Designing a minibinder against an alphaproteobacterial ATPase

How can a small helical protein hold a surface that is partly greasy and partly polar? The site on this ATPase, from an unclassified member of the Alphaproteobacteria, combines hydrophobic helix faces, charged side chains and a loop rich in hydrogen-bonding groups. A binder has to cover the nonpolar parts without stranding polar atoms away from water. All structures here are computer models, and their effects on binding are calculated rather than measured.

The target sequence, which may be one domain of the protein: MRVAIAAALSSAAVLLSGGAQAELKASAPDALVIQVRAEVPLDRDDAWARLLDVSSWWKSSHTYSGNADNLKIDAVAGGCWCELWSGGEVEHGRVVAVMPKEMIRFDAPLGPLQEMGVSTALTFTLSAGSKPNTTSVVVDFNVSGSSLAKLDKLGTVIDGVISEQVASYAAGK

The starting binder, 80 residues long: MREELIQFLDRIFNNVRAVKEGVEEIFDLLEELMKDNPEGLKLAKEIRELFKKMTSSPPTVDQLVDMMVLIHELKQIMLQ

Computed backbone of the complex, before any changes:
Amino acid sequence: MRVAIAAALSSAAVLLSGGAQAELKASAPDALVIQVRAEVPLDRDDAWARLLDVSSWWKSSHTYSGNADNLKIDAVAGGCWCELWSGGEVEHGRVVAVMPKEMIRFDAPLGPLQEMGVSTALTFTLSAGSKPNTTSVVVDFNVSGSSLAKLDKLGTVIDGVISEQVASYAAGK
Amino acid sequence: MREELIQFLDRIFNNVRAVKEGVEEIFDLLEELMKDNPEGLKLAKEIRELFKKMTSSPPTVDQLVDMMVLIHELKQIMLQ
């Protein structure tokens, strides 16, 4: 469903932020399963191109450098979702599977999870949207780690961060 | 100003060492913003104290988890 009907739903914008629908499917000290769904007002080719142009939609405040322009994805198996700037380099994730215009999967602890020694699978799956020239995106984030990571305390927190980024992707920010 | 304080919280959520200058002033502004909200003020002070611990020595996993939770809770108040 497209929440980007901002003109028609401006009074309802308080109810759902950003046009993404999130579900915390499982939460335990050693595991999280999160799914976020959104409608993208682009056909699949353009939605795929936007997805790979991560600097155009990832929030700059959720980067090491403070500038999303420093992000890039090399969409091949083993490729890097990297942030590179004069202060350093960060591997936010590594591509483990890519089926062009259909799916890309990363091992991606992203920012704070990176220090916690977790294993992750972050998957973006694209399919035909509910309307002509739209695309449905489903984002699955699976995190596993030691029970010492207390991932059950982070479920809502991480769900919120992923939802914000997926909403930004759908809107084209 | 509220947006800039939220961006600060997002930056340290990602990397506690992301902002190196003006931190005390930023926390002062954050506490001033929350001064009439007892829950928000408490969270701002807890984040400030935890930040000091996390920047003076390598953070523990418990500190990383606590910081993420505290920042999330404060942002919920700030965005209402």
């Amino acid at each position: 469903m497209r929440v980007a009907i901002a003109a028609a739903l401006s009074s309802a914008a308080v109810l759902l932020s950003g046009g993404a629908q999130a579900e915390l499917k499982a939460s335990a000290p050693d595991a999280l399963v999160i799914q976020v769904r959104a409608e993208v007002p682009l056909d699949r080719d353009d939605a795929w191109a936007r997805l790979l142009d991560v600097s155009s939609w990832w929030k700059s405040s959720h980067t090491y450098s403070g500038n999303a322009d420093n992000l890039k994805i090399d969409a091949v198996a083993g490729g890097c979702w990297c942030e590179l700037w004069s202060g350093g380099e960060v591997e936010h994730g590594r591509v483990v599977a890519v089926m062009p215009k259909e799916m890309i999967r990363f091992d991606a602890p992203l920012g704070p999870l990176q220090e916690m020694g977790v294993s992750t699978a972050l998957t973006f799956t694209l399919s035909a949207g509910s309307k002509p020239n739209t695309t449905s995106v489903v984002v699955d984030f699976n995190v596993s780690g030691s029970s010492l990571a207390k991932l059950d305390k982070l479920g809502t927190v991480i769900d919120g961060v992923i939802s914000e980024q997926v909403a930004s992707y759908a809107a084209g920010k | 100003m509220r947006e800039e304080l939220i961006q600060f919280l997002d930056r340290i959520f990602n990397n506690v060492r992301a902002v190196k200058e003006g931190v005390e002033e930023i926390f002062d502004l954050l506490e001033e913003l929350m001064k009439d909200n007892p829950e928000g003020l408490k969270l701002a002070k807890e984040i400030r104290e935890l930040f000091k611990k996390m920047t003076s020595s390598p953070p523990t996993v418990d500190q990383l988890v606590d910081m993420m939770v505290l920042i999330h809770e404060l942002k919920q108040i700030m965005l209402q």

The binder's first helix lies along the target loop from S61 to G66 and sets F13 against the target's P112, V157 and V161. Its fourth helix meets the target around E115 and from K150 to V157. Each variant is built on the current lead, initially this starting design, and compared with it. Substitutions always refer to the binder.

What happens when R11I, F13Y and V65I are made together? R11 rests against the target's S61 and G66, F13 occupies its hydrophobic patch, and V65 touches the target's K153 and L154. The variant is predicted to destabilize the complex greatly. I11 makes a backbone hydrogen bond to S61 but loses G66, while Y13 adds the target's H62 and I65 adds its M116 and K150. The binder's N14 also gains a hydrogen bond to H62. The added contacts do not explain the loss, and no single substitution can be blamed.

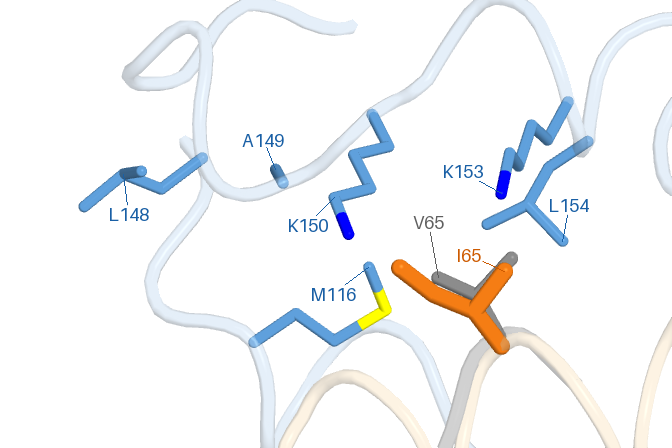
V65I is shown near the target's M116, K150, K153 and L154, with the old side chain in gray, the new one in orange and target residues in blue. Each close-up shows one of several predicted models, with close polar atoms joined by dashes; the discussion ignores those that don't recur across predictions.

How about D10Q, F13W and V61N? D10 hydrogen-bonds to the target's S61 and lies against its H62, F13 meets the hydrophobic patch, and V61 only grazes the target's M116, L148 and A149. A large destabilization is predicted. Q10 lacks the hydrogen bond, W13 no longer reaches V161, and N61 remains peripheral. The binder's Q7 and R11 also lose their packing on the target loop. Perhaps the bulky indole displaces the first helix, though the missing hydrogen bond could matter as much.

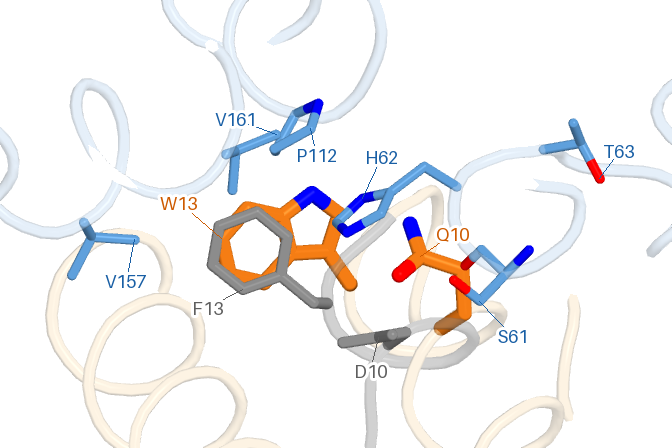
F13W and D10Q are shown with the target's S61, H62, P112, V157 and V161.

What does R11G do alone, removing the side chain that lies on the target's S61 and G66? It is predicted to destabilize the complex severely. G11 makes no lasting contact, the binder's Q7 leaves S61, and its D10 leaves the target's H62. A new salt bridge from the binder's R17 to the target's E115 does not compensate. Arginine probably helps seat the helix against the loop, and glycine may also weaken the helix itself.

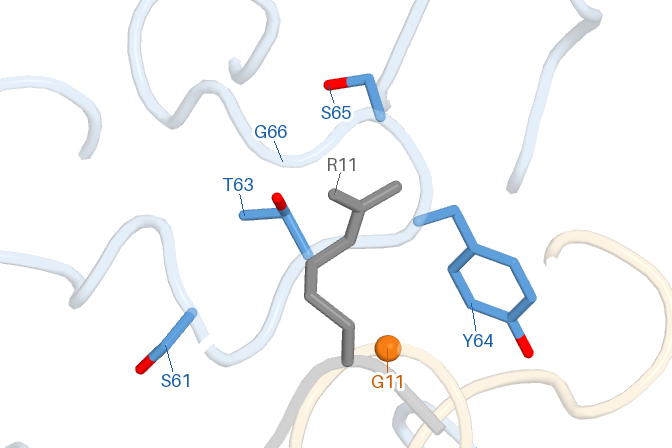
R11G is shown beside the target's S61, T63, Y64, S65 and G66.

Does it matter if L64, which leans on the target's E115, is shortened by L64V? Predicted stability is essentially unchanged. V64 keeps E115, and both it and the binder's V65 pick up the target's M116. Either hydrophobic side chain seems adequate here, and the starting design remains the current lead.

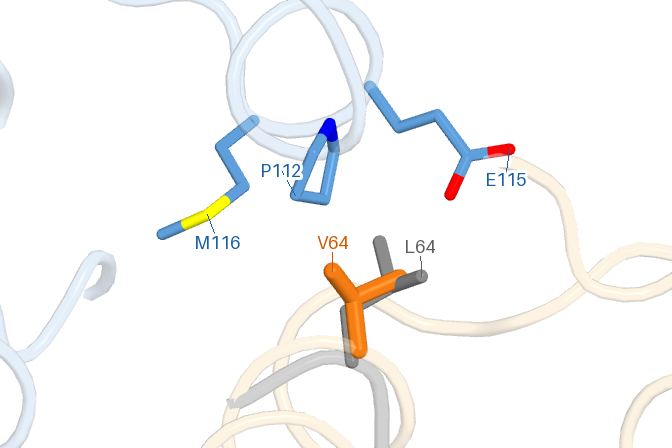
L64V is shown with the target's P112, E115 and M116.

Can lysine stand in for the arginine that touches the target's S61 and G66? R11K is predicted to destabilize the complex, though less than glycine does. K11 keeps the positive charge but finds no steady partner. This suggests that arginine's reach and flat guanidinium group matter beyond its charge.

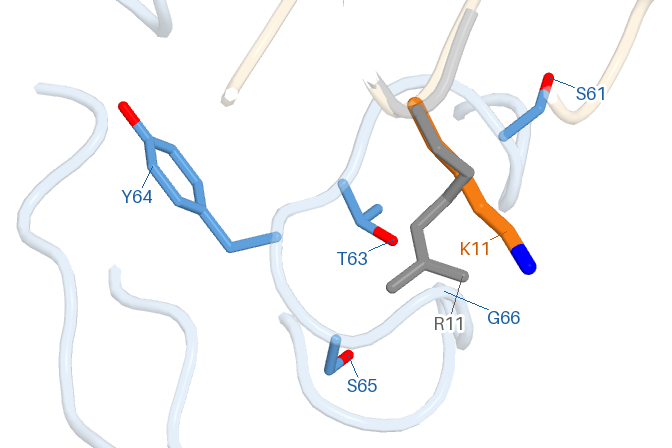
R11K is shown beside the target loop from S61 to G66.

What about K53E, a charge reversal in the third helix, where K53 has no lasting contact with the target? The complex is predicted to be about as stable as before. E53 is equally uninvolved, presumably too distant for its charge to count.

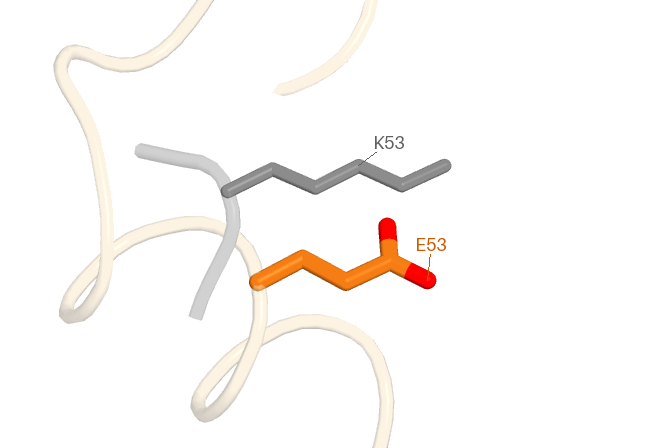
K53E is shown with no target residue near enough to draw.

What follows from N14V, which replaces a polar amide lying against the target's H62? This substitution is predicted to stabilize the complex, and the variant becomes the current lead. V14 touches the target's H62, T63 and Y64, and the binder's D10 gains a hydrogen bond to H62. A compact nonpolar side chain probably fits among these residues at less cost than an amide, which must shed water to be buried.

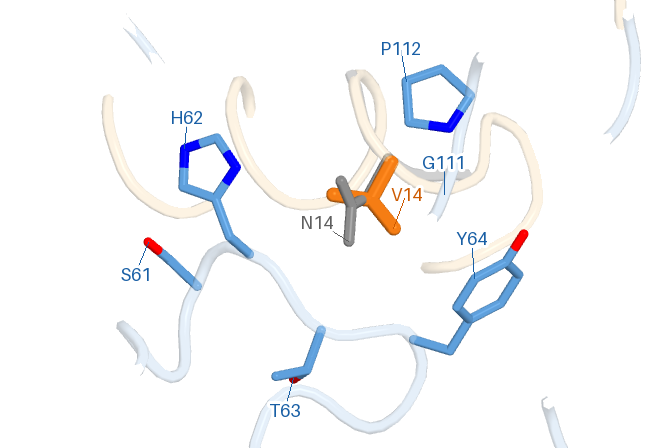
N14V is shown with the target's S61, H62, T63, Y64 and P112.

How do three leucines fare, in R11L, F13L and D66L? R11 lies along the target loop, F13 spans the hydrophobic patch, and D66 has no steady target partner. The prediction is a much less stable complex. L11 makes a backbone hydrogen bond to the target's S61 but loses arginine's packing, L13 reaches only the target's P112, and L66 stays out of contact. The binder's N15 gains a hydrogen bond to the target's Y64 backbone, while its V69 leaves the target's K153. Lost packing at positions 11 and 13 is a plausible cause, but their shares cannot be separated.

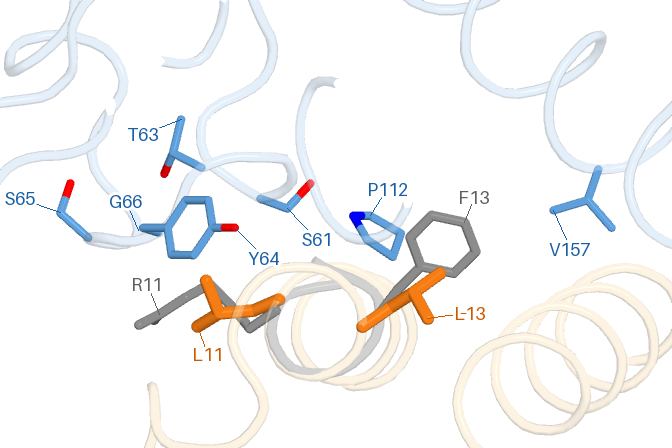
R11L and F13L are shown with the target's S61, Y64, G66, P112 and V157.

Does S57A, at a loop serine with no regular target contact, make a difference? It is predicted neither to stabilize nor to destabilize the complex appreciably. A57 also stays clear of the target, so the hydroxyl appears dispensable for the interface.

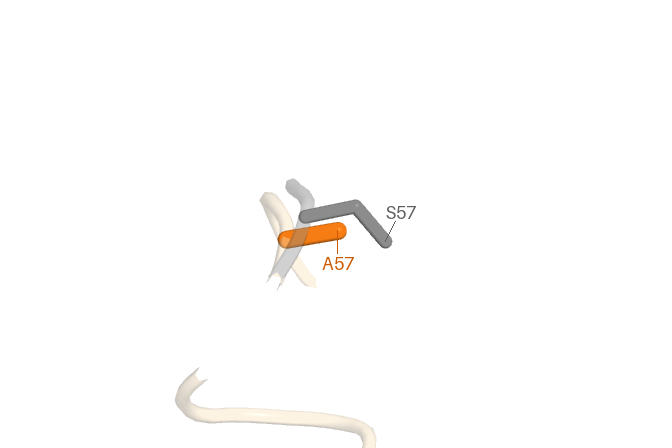
S57A is shown without target residues, as none lies close enough.

What if L64E, V69L and K75N are combined? L64 rests on the target's E115, V69 on its K153, and K75 just brushes its H62. Together they are predicted to destabilize the complex. E64 puts a negative charge beside E115, L69 adds the target's L154, and N75 loses touch. The hydrogen bond from the binder's D10 to H62 also disappears. Repulsion between the glutamates is a likely contributor, although it is not tested alone.

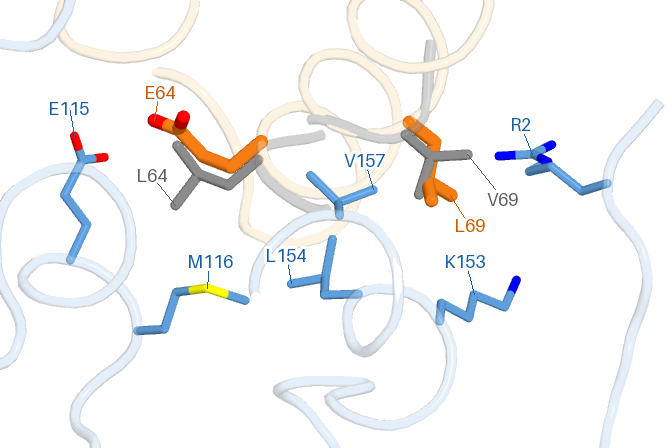
V69L and L64E are shown with the target's E115, M116, K153, L154 and V157.

How does V61T affect a position that only skims the target's M116, L148 and A149? Little change in stability is predicted. T61 skims the same residues, probably because threonine has nearly valine's shape and its hydroxyl can stay exposed to water.

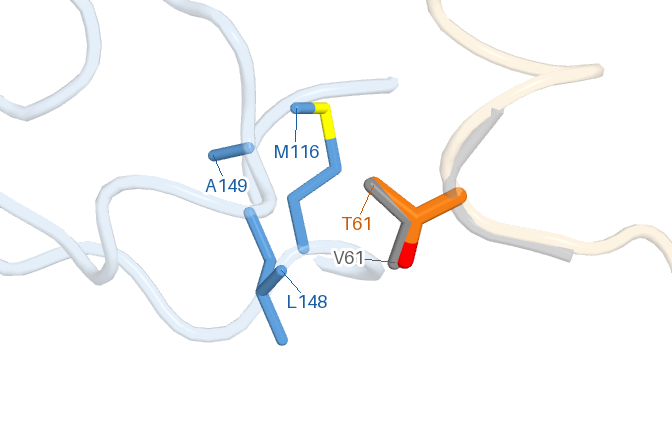
V61T is shown near the target's M116, L148 and A149.

What comes of lengthening N15, which lies against the target's Y64, with N15Q? The variant is predicted to match the current lead closely. Q15 keeps the tyrosine contact, while the binder's V69 slips off the target's K153. Either amide seems to serve, and that valine contact may matter little.

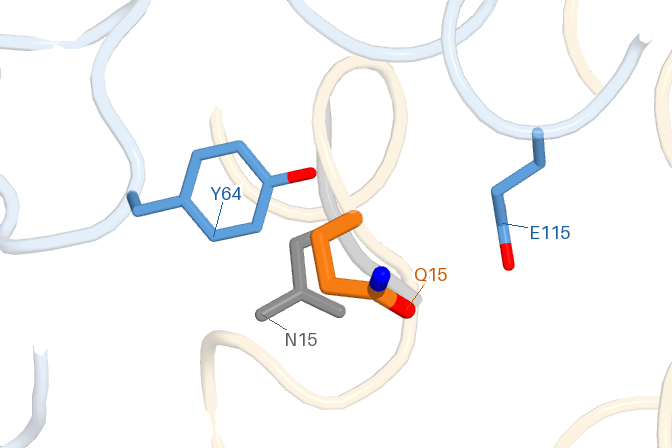
N15Q is shown with the target's Y64 and E115.

And K75Q, at the lysine that lightly touches the target's H62? Again, predicted stability hardly moves. Q75 has no lasting contact, suggesting that the lysine contributes little. It also makes position 75 a less likely cause of the loss seen with L64E, V69L and K75N.

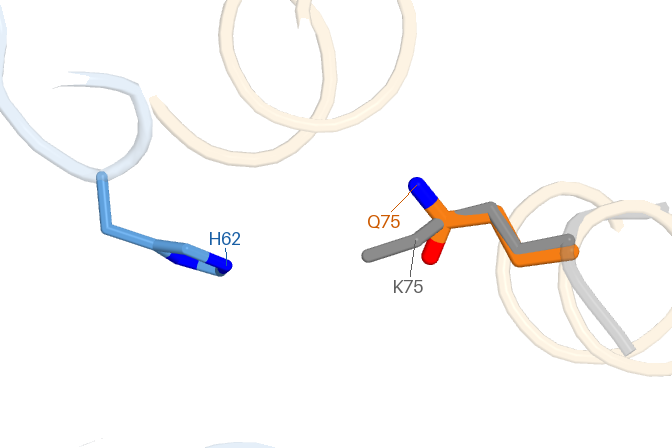
K75Q is shown near the target's H62.

What is the effect of P59N, replacing a loop proline that grazes the target's E115? The complex is predicted to be no more or less stable. N59 drops that faint contact, and neither the contact nor proline's rigidity appears important.

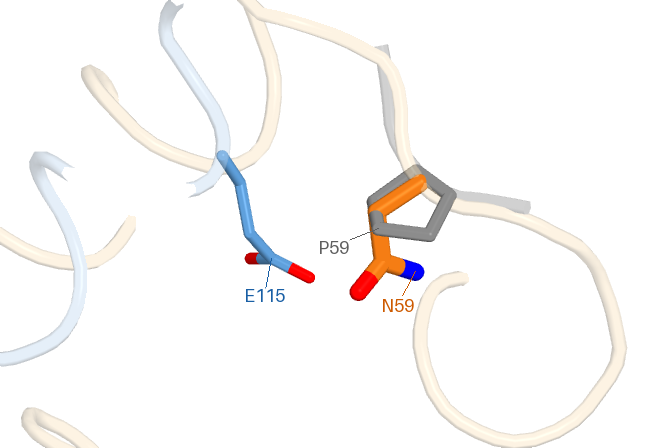
P59N is shown near the target's E115.

What do A18T, G22N and V61T do together? A18 barely reaches the target's Y64, G22 has no steady contact, and V61 skims the target's M116, L148 and A149. This combination is predicted to stabilize the complex and becomes the current lead. T18 packs against Y64 and hydrogen-bonds to its backbone, N22 stays off the target, and T61 settles on A149. The binder's R11 gains a backbone hydrogen bond to the target's S61, its N15 bonds to the target's E115, and its L64 reaches M116. Since V61T alone changes little, T18 is an attractive explanation, but N22 or a joint effect cannot be excluded.

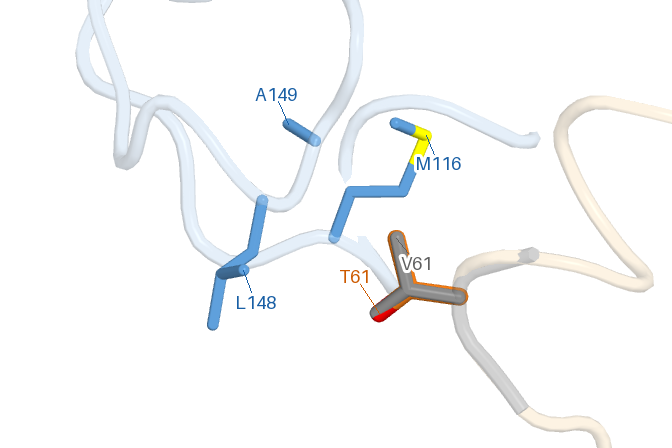
V61T is shown with the target's M116, L148 and A149.

That variant is the best overall, carrying N14V, A18T, G22N and V61T. Its interface is modelled with confidence and is predicted to be more stable than the starting one.

Its sequence: MREELIQFLDRIFVNVRTVKENVEEIFDLLEELMKDNPEGLKLAKEIRELFKKMTSSPPTTDQLVDMMVLIHELKQIMLQ

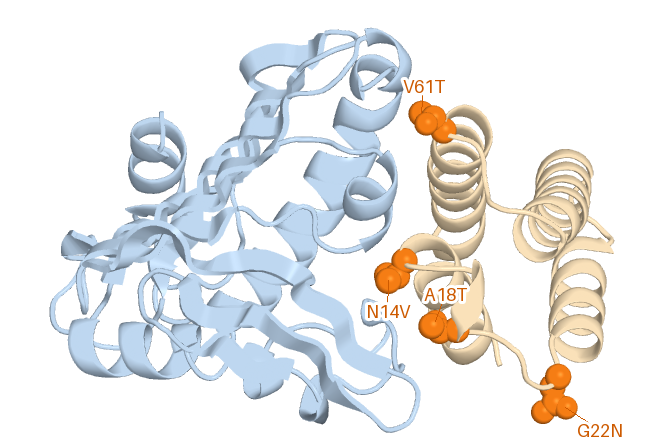
The final complex is shown with the target in pale blue, the binder in pale orange and the substituted side chains as orange spheres.

So what does this target want? Along its loop from S61 to G66, the predictions favor arginine at binder position 11 and a compact hydrophobe, valine, at 14. The best model also has D10 hydrogen-bonding to the target's S61 and H62, an amide at 15 against its Y64, and threonine at 18 reaching that tyrosine's backbone. Phenylalanine is the safest choice at 13, over the target's P112, V157 and V161, although its replacements appear only in combinations.

On the binder's fourth helix, the predictions accept leucine or valine at 64 and valine or threonine at 61. The best model keeps V65 and M68 against the target's L154, H72 against its V157 and D62 paired with its K150, though none of these is tested alone. Binder positions 53, 57, 59 and 75 tolerate the single substitutions tried. The predictions argue against replacing R11, even with lysine, and more tentatively against altering F13 or D10 or placing an acid beside the target's E115.